Shaping a nanobody against an anti-sigma factor antagonist

The surface this nanobody covers is mostly helical, with a few loop residues alongside, and it mixes hydrophobic side chains with serines and charged groups. It belongs to an anti-sigma factor antagonist from Colwelliaceae. Every structure and every change in binding here comes from computation, not measurement.

Target sequence: MLNEIYNLNNDVVIKLFEDLDADAVKAMKADLASYAELSSDIVIDLKDVDFIDSSGIGAIVFLYKRMVAKGKLVAVVGLNEQPKELFKMLMLDKTIHCFDSLEHYVTTAGMLKAV

Starting nanobody: EVQLVESGGGLVQPGGSLTLSCAASGFTFNYLFSAWYRQAPGKKRELVAGILNSGSTWYMDSVKGRFTISRDNAKNSVYLQMNSLRAEDTAVYYCARGEFINDERIGYDHWGQGTLVTVSS

Predicted complex (target, then binder):
């Protein structure tokens, strides 16, 4: 299973699994399109993603741009070593709100939504 | 077709130095960065250093001050100078080129075959 979606408070959590590479992105292209139609704030959970390449980054940015254009909050949680390093190299952590864990997001999200 | 060929790996003593080279051939359009990754047996591949199309560089914390990434656009090549090598630097080193393209195209990575660096102690 490449992805899992569920509700958490007023947010929708999109949990991804395994390597997020070109093959994975191709396999979940329809799902990504569906997630971009959501009307809630979203959390992209990468806790179980051990590797991400440029295709995976492209998928996250695609979703981010679509949701932000609708005025929705997008957060990324659970970055591991390689995905975290790639986010830092590309300066995505300065554009997209990143949290160490889903729990950290939940405890601090009220501050982001109050602005 | 982009092809990446790494060279320069080998056996070296702790504290020694090596220079890795990555020669690219074929068409290269809209690339975002060139990078070096490494993978030790039984471990996950990790990003070591990157150089963006802009020329900006990035290094993982454990190699800062010891490793230097550079490029020669005339030779379509990227280099990794590795100094003060340690046993934990032992790995297969891969050259990669990432294409993070505009809104309508999902990026692609091109990878070399890897070059083995062994730091024996």
């Amino acid at each position: 299973m490449l992805n899992e979606i569920y509700n958490l408070n007023n947010d929708v959590v999109i949990k991804l699994f395994e390597d997020l590479d070109a093959d994975a992105v191709k396999a979940m292209k329809a799902d990504l399109a569906s997630y971009a139609e959501l009307s809630s704030d979203i959390v992209i959970d990468l806790k179980d993603v051990d590797f991400i390449d440029s295709s995976g980054i492209g998928a996250i940015v695609f979703l981010y741009k679509r949701m932000v254009a609708k005025g929705k909050l997008v957060a990324v949680v659970g970055l591991n070593e390689q995905p975290k390093e790639l986010f830092k190299m590309l300066m995505l952590d300065k554009t997209i709100h990143c949290f160490d864990s889903l729990e950290h997001y939940v405890t601090t999200a009220g501050m982001l939504k109050a602005v | 077709e982009v092809q990446l060929v790494e060279s320069g790996g080998g056996l070296v003593q702790p504290g020694g130095s090596l220079t890795l080279s990555c020669a690219a051939s074929g068409f290269t359009f809209n690339y975002l960065f060139s990078a070096w990754y490494r993978q030790a047996p039984g471990k996950k591949r990790e990003l070591v250093a990157g150089i963006l199309n802009s020329g900006s560089t990035w290094y993982m914390d454990s190699v800062k001050g010891r490793f230097t990434i550079s490029r020669d656009n005339a030779k379509n090549s990227v280099y990794l100078q590795m100094n003060s090598l340690r046993a934990e630097d032992t790995a297969v080193y891969y050259c990669a080129r990432g294409e993070f393209i505009n809104d309508e195209r999902i990026g692609y990575d091109h990878w070399g075959q890897g070059t083995l660096v062994t730091v024996s102690s």

Numbering is sequential along each chain and follows no antibody scheme. At the start, the binder's F33 in CDR1, W58 in CDR2 and framework L47 gather around target M89, while CDR3 lies along target D53 to V61. Each mutant is made from the best design so far, called the parent, and compared with it.

Does F to Q at position 33 leave the target bound more firmly than the parent does? No, less firmly, by prediction. The binder's F33 rests against target L86, M89 and L90, and the mutant has no reliable bound structure. A polar amide is probably a poor partner for these hydrophobic side chains.

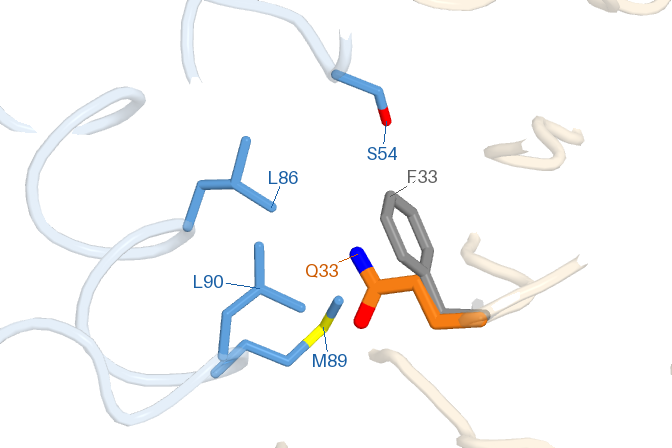
F to Q at position 33, laid onto the parent's pose, with the old side chain gray, the new one orange and target S54, L86, M89 and L90 blue. The close-ups each come from a single predicted structure, whose polar contacts are dashed; only those that persist from model to model count as bonds in the text.

Does F to L at position 33 hurt or help binding? It hurts predicted binding. Leucine keeps the position hydrophobic, yet the model cannot place this mutant with confidence. The patch around target M89 may need the reach and flat face of phenylalanine as well as its oily character.

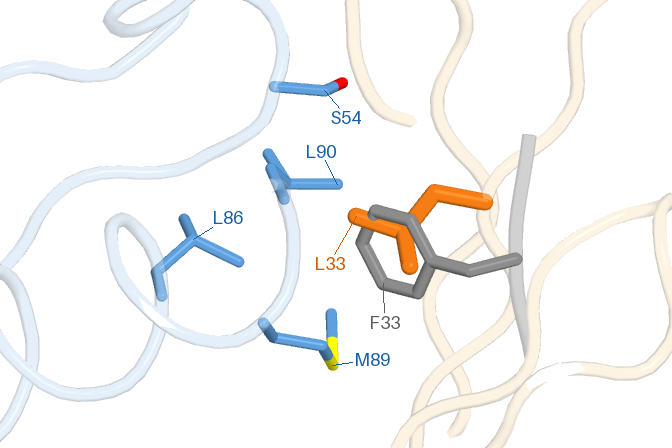
F to L at position 33, with target L86, M89 and L90.

Is the effect of W to M at position 58 on affinity positive, negative or null? The computed effect is negative. The binder's W58 lies against target E85 and M89, and where methionine would settle is uncertain. A thin, flexible chain plausibly covers less of that surface than the broad indole ring.

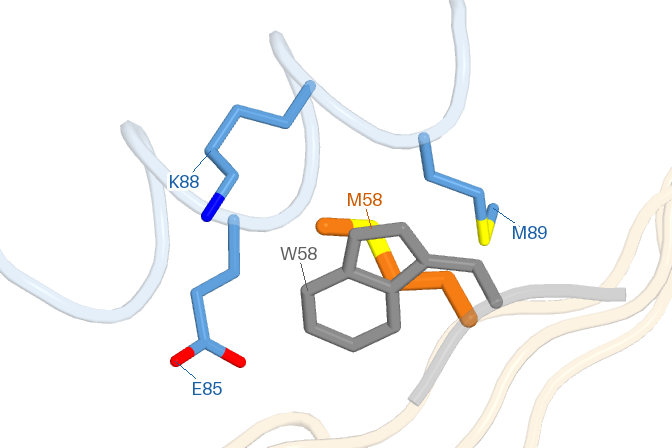
W to M at position 58, with target E85, K88 and M89.

Would a mutant with G to M at position 50, Y to Q at position 108 and D to K at position 109 improve on the parent? No, it is a predicted setback. The binder's G50 in CDR2 and Y108 in CDR3 only graze the target, whereas its D109 hydrogen-bonds to the backbone and side chain of target S54. Lysine might seem suited to the nearby target D53, but it cannot accept hydrogen bonds as aspartate does. No dependable pose emerges, and the three edits cannot be judged separately.

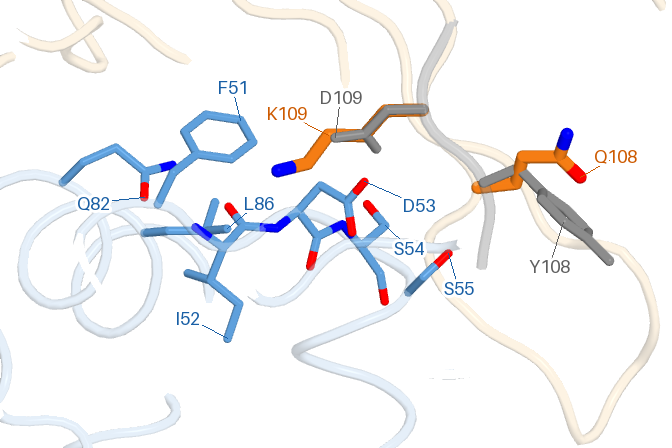
D to K at position 109 and Y to Q at position 108, laid onto the parent's pose near target D53, S54 and S55.

Is the target held more firmly after three CDR3 edits, E to K at position 99, F to I at position 100 and N to P at position 102? Yes, far more firmly in the model. Binder position 99 skims target S54 both before and after. Position 100 goes from contacting target I57, G58 and V61 to contacting S54 and I57, while position 102, previously without a steady partner, takes up V61.

Elsewhere, binder R105 gains contact with target F62, binder G107 loses one of its two hydrogen bonds to target S55, and binder D109 eases off target D53. Proline may stiffen the loop in a useful shape, though no single edit can take the credit. This mutant becomes the parent.

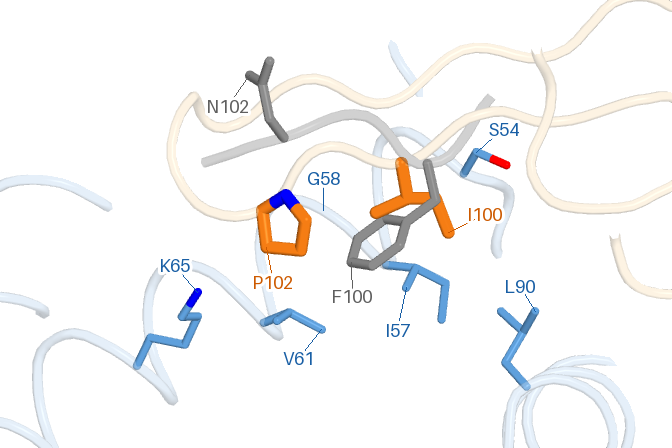
F to I at position 100 and N to P at position 102, with target S54, I57, G58 and V61.

Does it hurt or help to combine R to V at position 105, G to S at position 107 and Y to T at position 108? It is predicted to hurt. Binder position 105 leaves target F62 for V25, K29 and L32, position 107 trades its backbone hydrogen bond to target S55 for contact with A22, and position 108 stays marginal. Binder P102 and D109 also gain contact with target K65 and D53, respectively. The new packing may not repay the lost bond, but the edits are not tested apart.

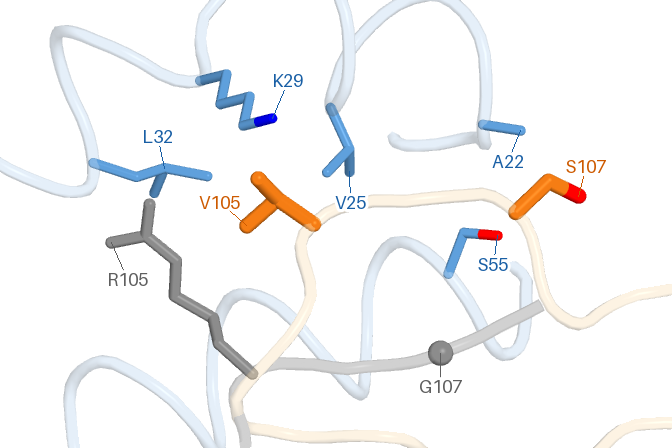
R to V at position 105 and G to S at position 107, with the parent laid onto the new pose near target A22, V25, K29, L32 and S55.

Is D to L at position 109 positive, negative or null for affinity? Strongly negative, as computed. Leucine removes a like charge beside target D53, but it cannot make aspartate's hydrogen bonds to target S54, and the mutant's placement becomes doubtful. Those bonds seem to outweigh any repulsion, which also fits the earlier mutant carrying lysine here.

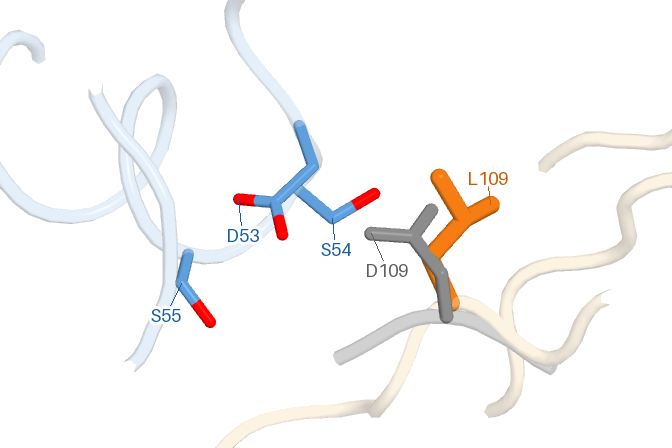
D to L at position 109, laid onto the parent's pose beside target D53, S54 and S55.

Would L to F at position 52 give us a better binder? No, a large setback is expected. The binder's L52 in CDR2 only brushes target M89 and L90, and the mutant yields no trustworthy complex. The ring may be too bulky, but such light contacts do not explain so large a loss.

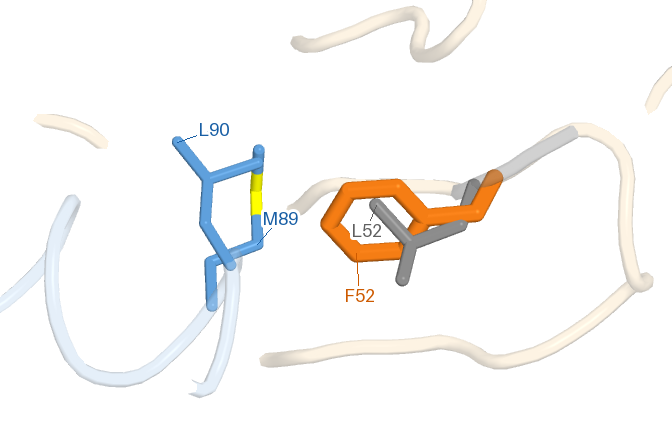
L to F at position 52, laid onto the parent's pose beside target M89 and L90.

Do K to H at position 99, R to F at position 105 and G to L at position 107 tighten the hold on the target? No, the predicted hold is far looser. In the parent, K99 grazes target S54, R105 leans on target F62 and the G107 backbone bonds to target S55. The mutant's contacts cannot be read reliably. Leucine in place of glycine could distort the loop, although either other edit may contribute.

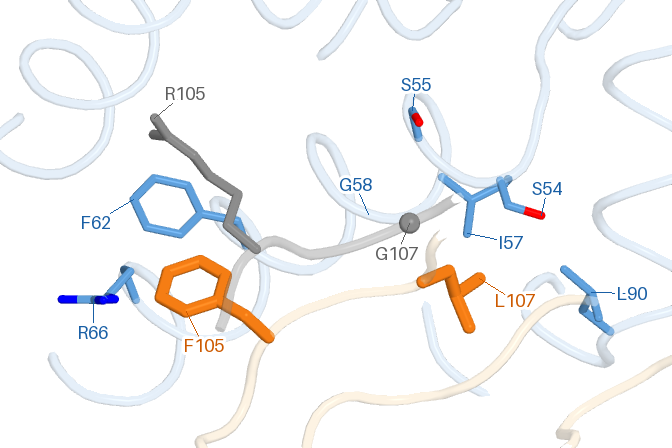
G to L at position 107 and R to F at position 105, with target S54, S55, G58 and F62.

Does G to T at position 98 help or hurt? It hurts modelled binding badly. The binder's G98, at the base of CDR3, has only slight contact with target S54, and the mutant finds no convincing pose. That contact explains little, but a branched side chain may disturb how the loop leaves the framework.

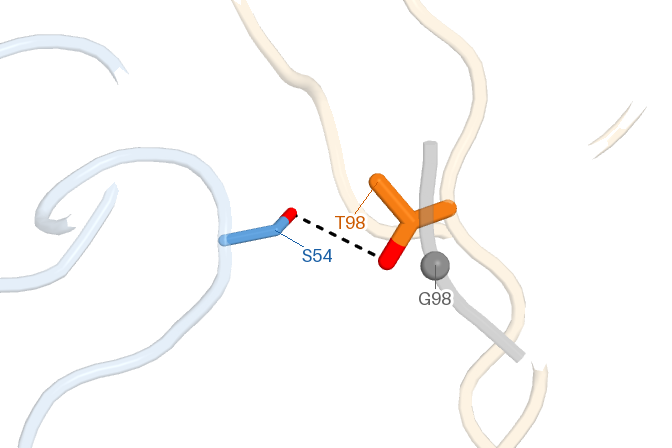
G to T at position 98, with target S54.

Does R to G at position 105 have a positive, negative or null effect on affinity? Positive, by prediction. Arginine lies against target F62, whereas glycine only skims G58, A59 and F62, and binder P102 loses its contact with target V61. The contacts alone do not account for the gain. Perhaps glycine relieves crowding or lets the loop turn more easily. The edit is carried forward.

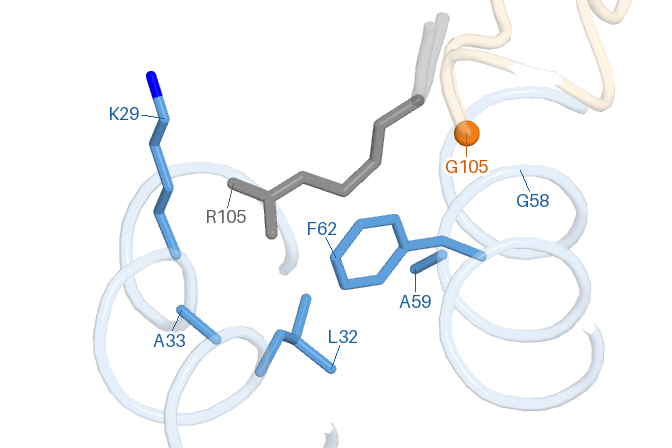
R to G at position 105, with target K29, G58, A59 and F62.

Would swapping the parent for the mutant with I to D at position 106 be an improvement? Yes, a predicted improvement. In this parent, I106 hardly reaches target G58, while aspartate forms a salt bridge with target K29 and a hydrogen bond to target S55. Binder P102 regains target V61, and binder E104 adds a backbone hydrogen bond to target K29. A short carboxylate appears well matched to this lysine and serine. This mutant is the new parent.

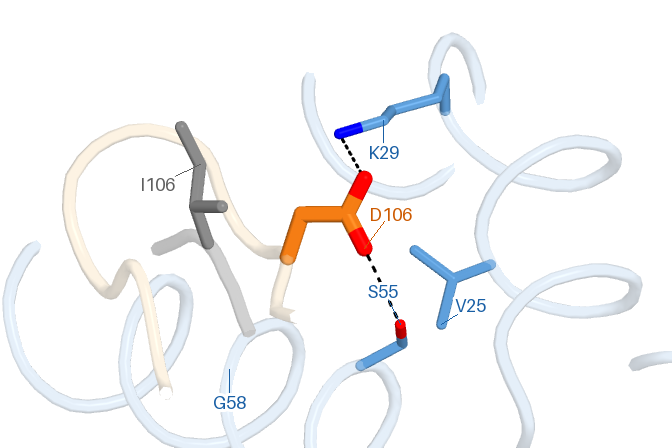
I to D at position 106, with target V25, K29, S55 and G58.

Does G to Y at position 107 leave the target more firmly bound? No, far less firmly in the model. Tyrosine keeps the backbone hydrogen bond to target S55 and adds contact with target S54 and G58. However, binder P102 leaves target V61, and binder E104 and D106 lose their hydrogen bonds to target K29 and S55, respectively. Glycine probably permits a loop shape that serves its neighbours, a reading consistent with the mutants carrying serine or leucine here.

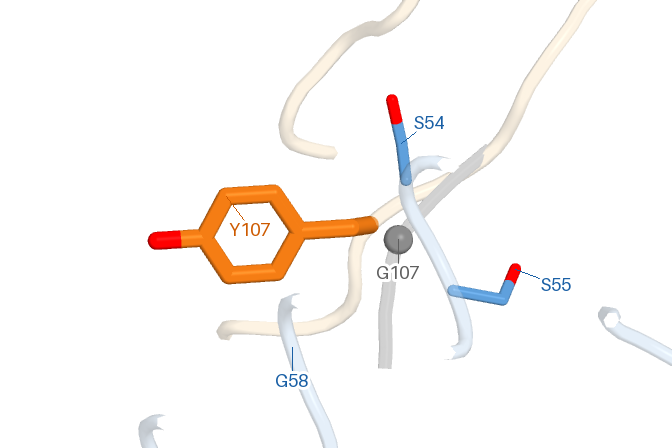
G to Y at position 107, with target S54, S55 and G58.

Taken together, do F to W at position 33, G to K at position 50 and D to N at position 103 hurt or help? They are expected to hurt greatly. The parent's F33 sits against target M89 and L90, its G50 brushes M89, and its D103 in CDR3 makes a salt bridge with target K65 and a backbone hydrogen bond to target R66. The mutant cannot be placed securely. Added bulk near target M89 and the loss of the acidic charge are both possible causes.

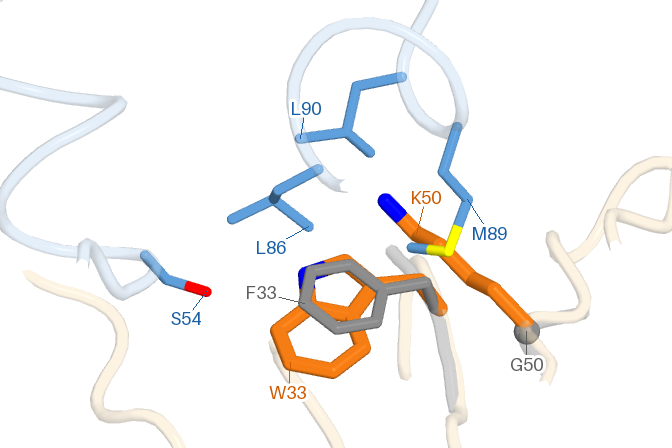
F to W at position 33 and G to K at position 50, laid onto the parent's pose near target L86, M89 and L90.

Is the effect of I to D at position 101 positive, negative or null? About null for predicted affinity. Neither side chain at this CDR3 position has a lasting target contact, which may be why so different a residue is tolerated. Framework R45 loses its contact with target F51 at no evident cost, and the parent stays.

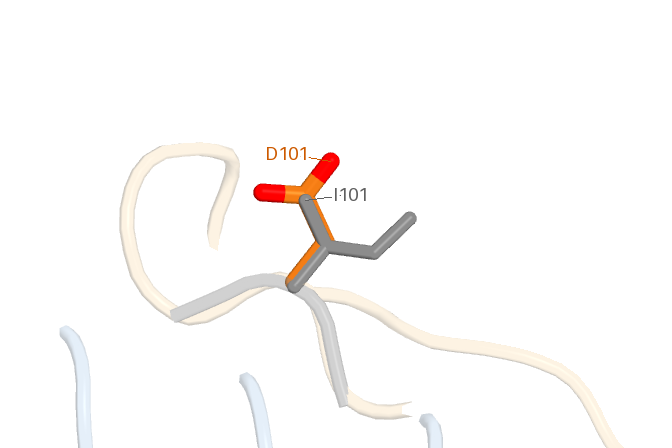
I to D at position 101, with no target residue close enough to draw.

Would I to W at position 100 improve on the parent? No, it is computed to be a lateral change. Isoleucine contacts target S54 and I57, while tryptophan covers target I57, G58 and L90, and binder K99 gains a backbone hydrogen bond to target S54. The site seems to accept hydrophobic side chains of quite different sizes. Isoleucine is kept.

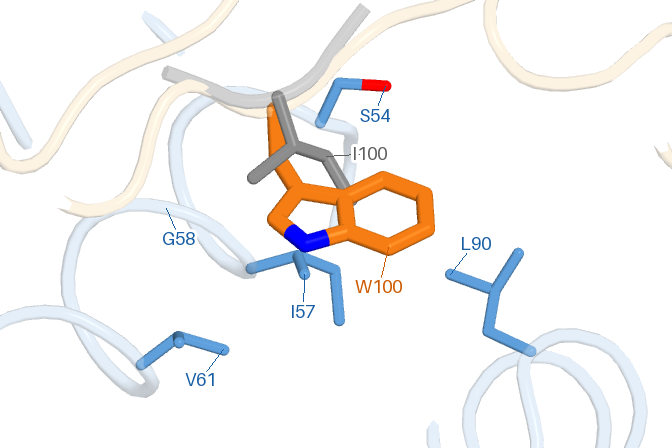
I to W at position 100, with target S54, I57, G58 and L90.

The best design overall carries E to K at position 99, F to I at position 100, N to P at position 102, R to G at position 105 and I to D at position 106. It is predicted to bind far better than the start, and its interface is modelled with confidence.

Final nanobody: EVQLVESGGGLVQPGGSLTLSCAASGFTFNYLFSAWYRQAPGKKRELVAGILNSGSTWYMDSVKGRFTISRDNAKNSVYLQMNSLRAEDTAVYYCARGKIIPDEGDGYDHWGQGTLVTVSS

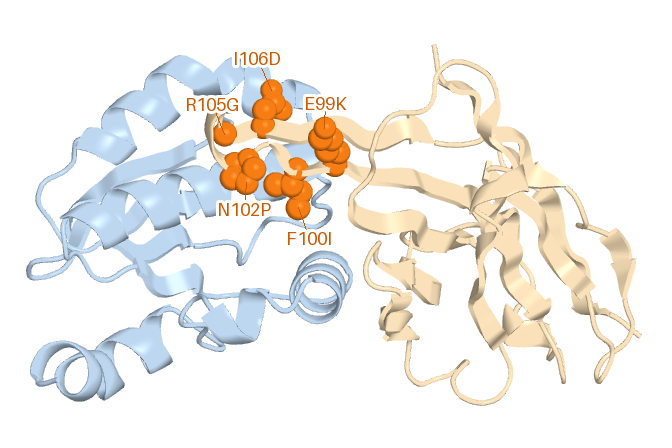
The final complex, with the target pale blue, the binder pale orange and the side chains that differ from the start as orange spheres.

The predictions favor a binder that covers the patch around target M89 with hydrophobic side chains: F33 and W58, supported by L47. Other framework contacts, never edited here, pair binder Y37 with target Q82, binder K44 with target D50, and binder R45 and W111 with target F51.

In CDR3, they favor a hydrophobic residue at position 100 against target I57, in a loop that sets P102 against target V61. Aspartates supply the main polar contacts: binder D103 with target K65, binder D106 with target K29 and S55, and binder D109 with target S54. Glycine is preferred at binder positions 98, 105 and 107, while position 101 accepts either isoleucine or aspartate.

The predictions argue against shrinking the binder's aromatic residues at positions 33 and 58, putting phenylalanine at 52, giving up the hydrogen bonds at 109 to escape a like charge, or filling the CDR3 glycine positions with side chains, even ones that add contacts of their own.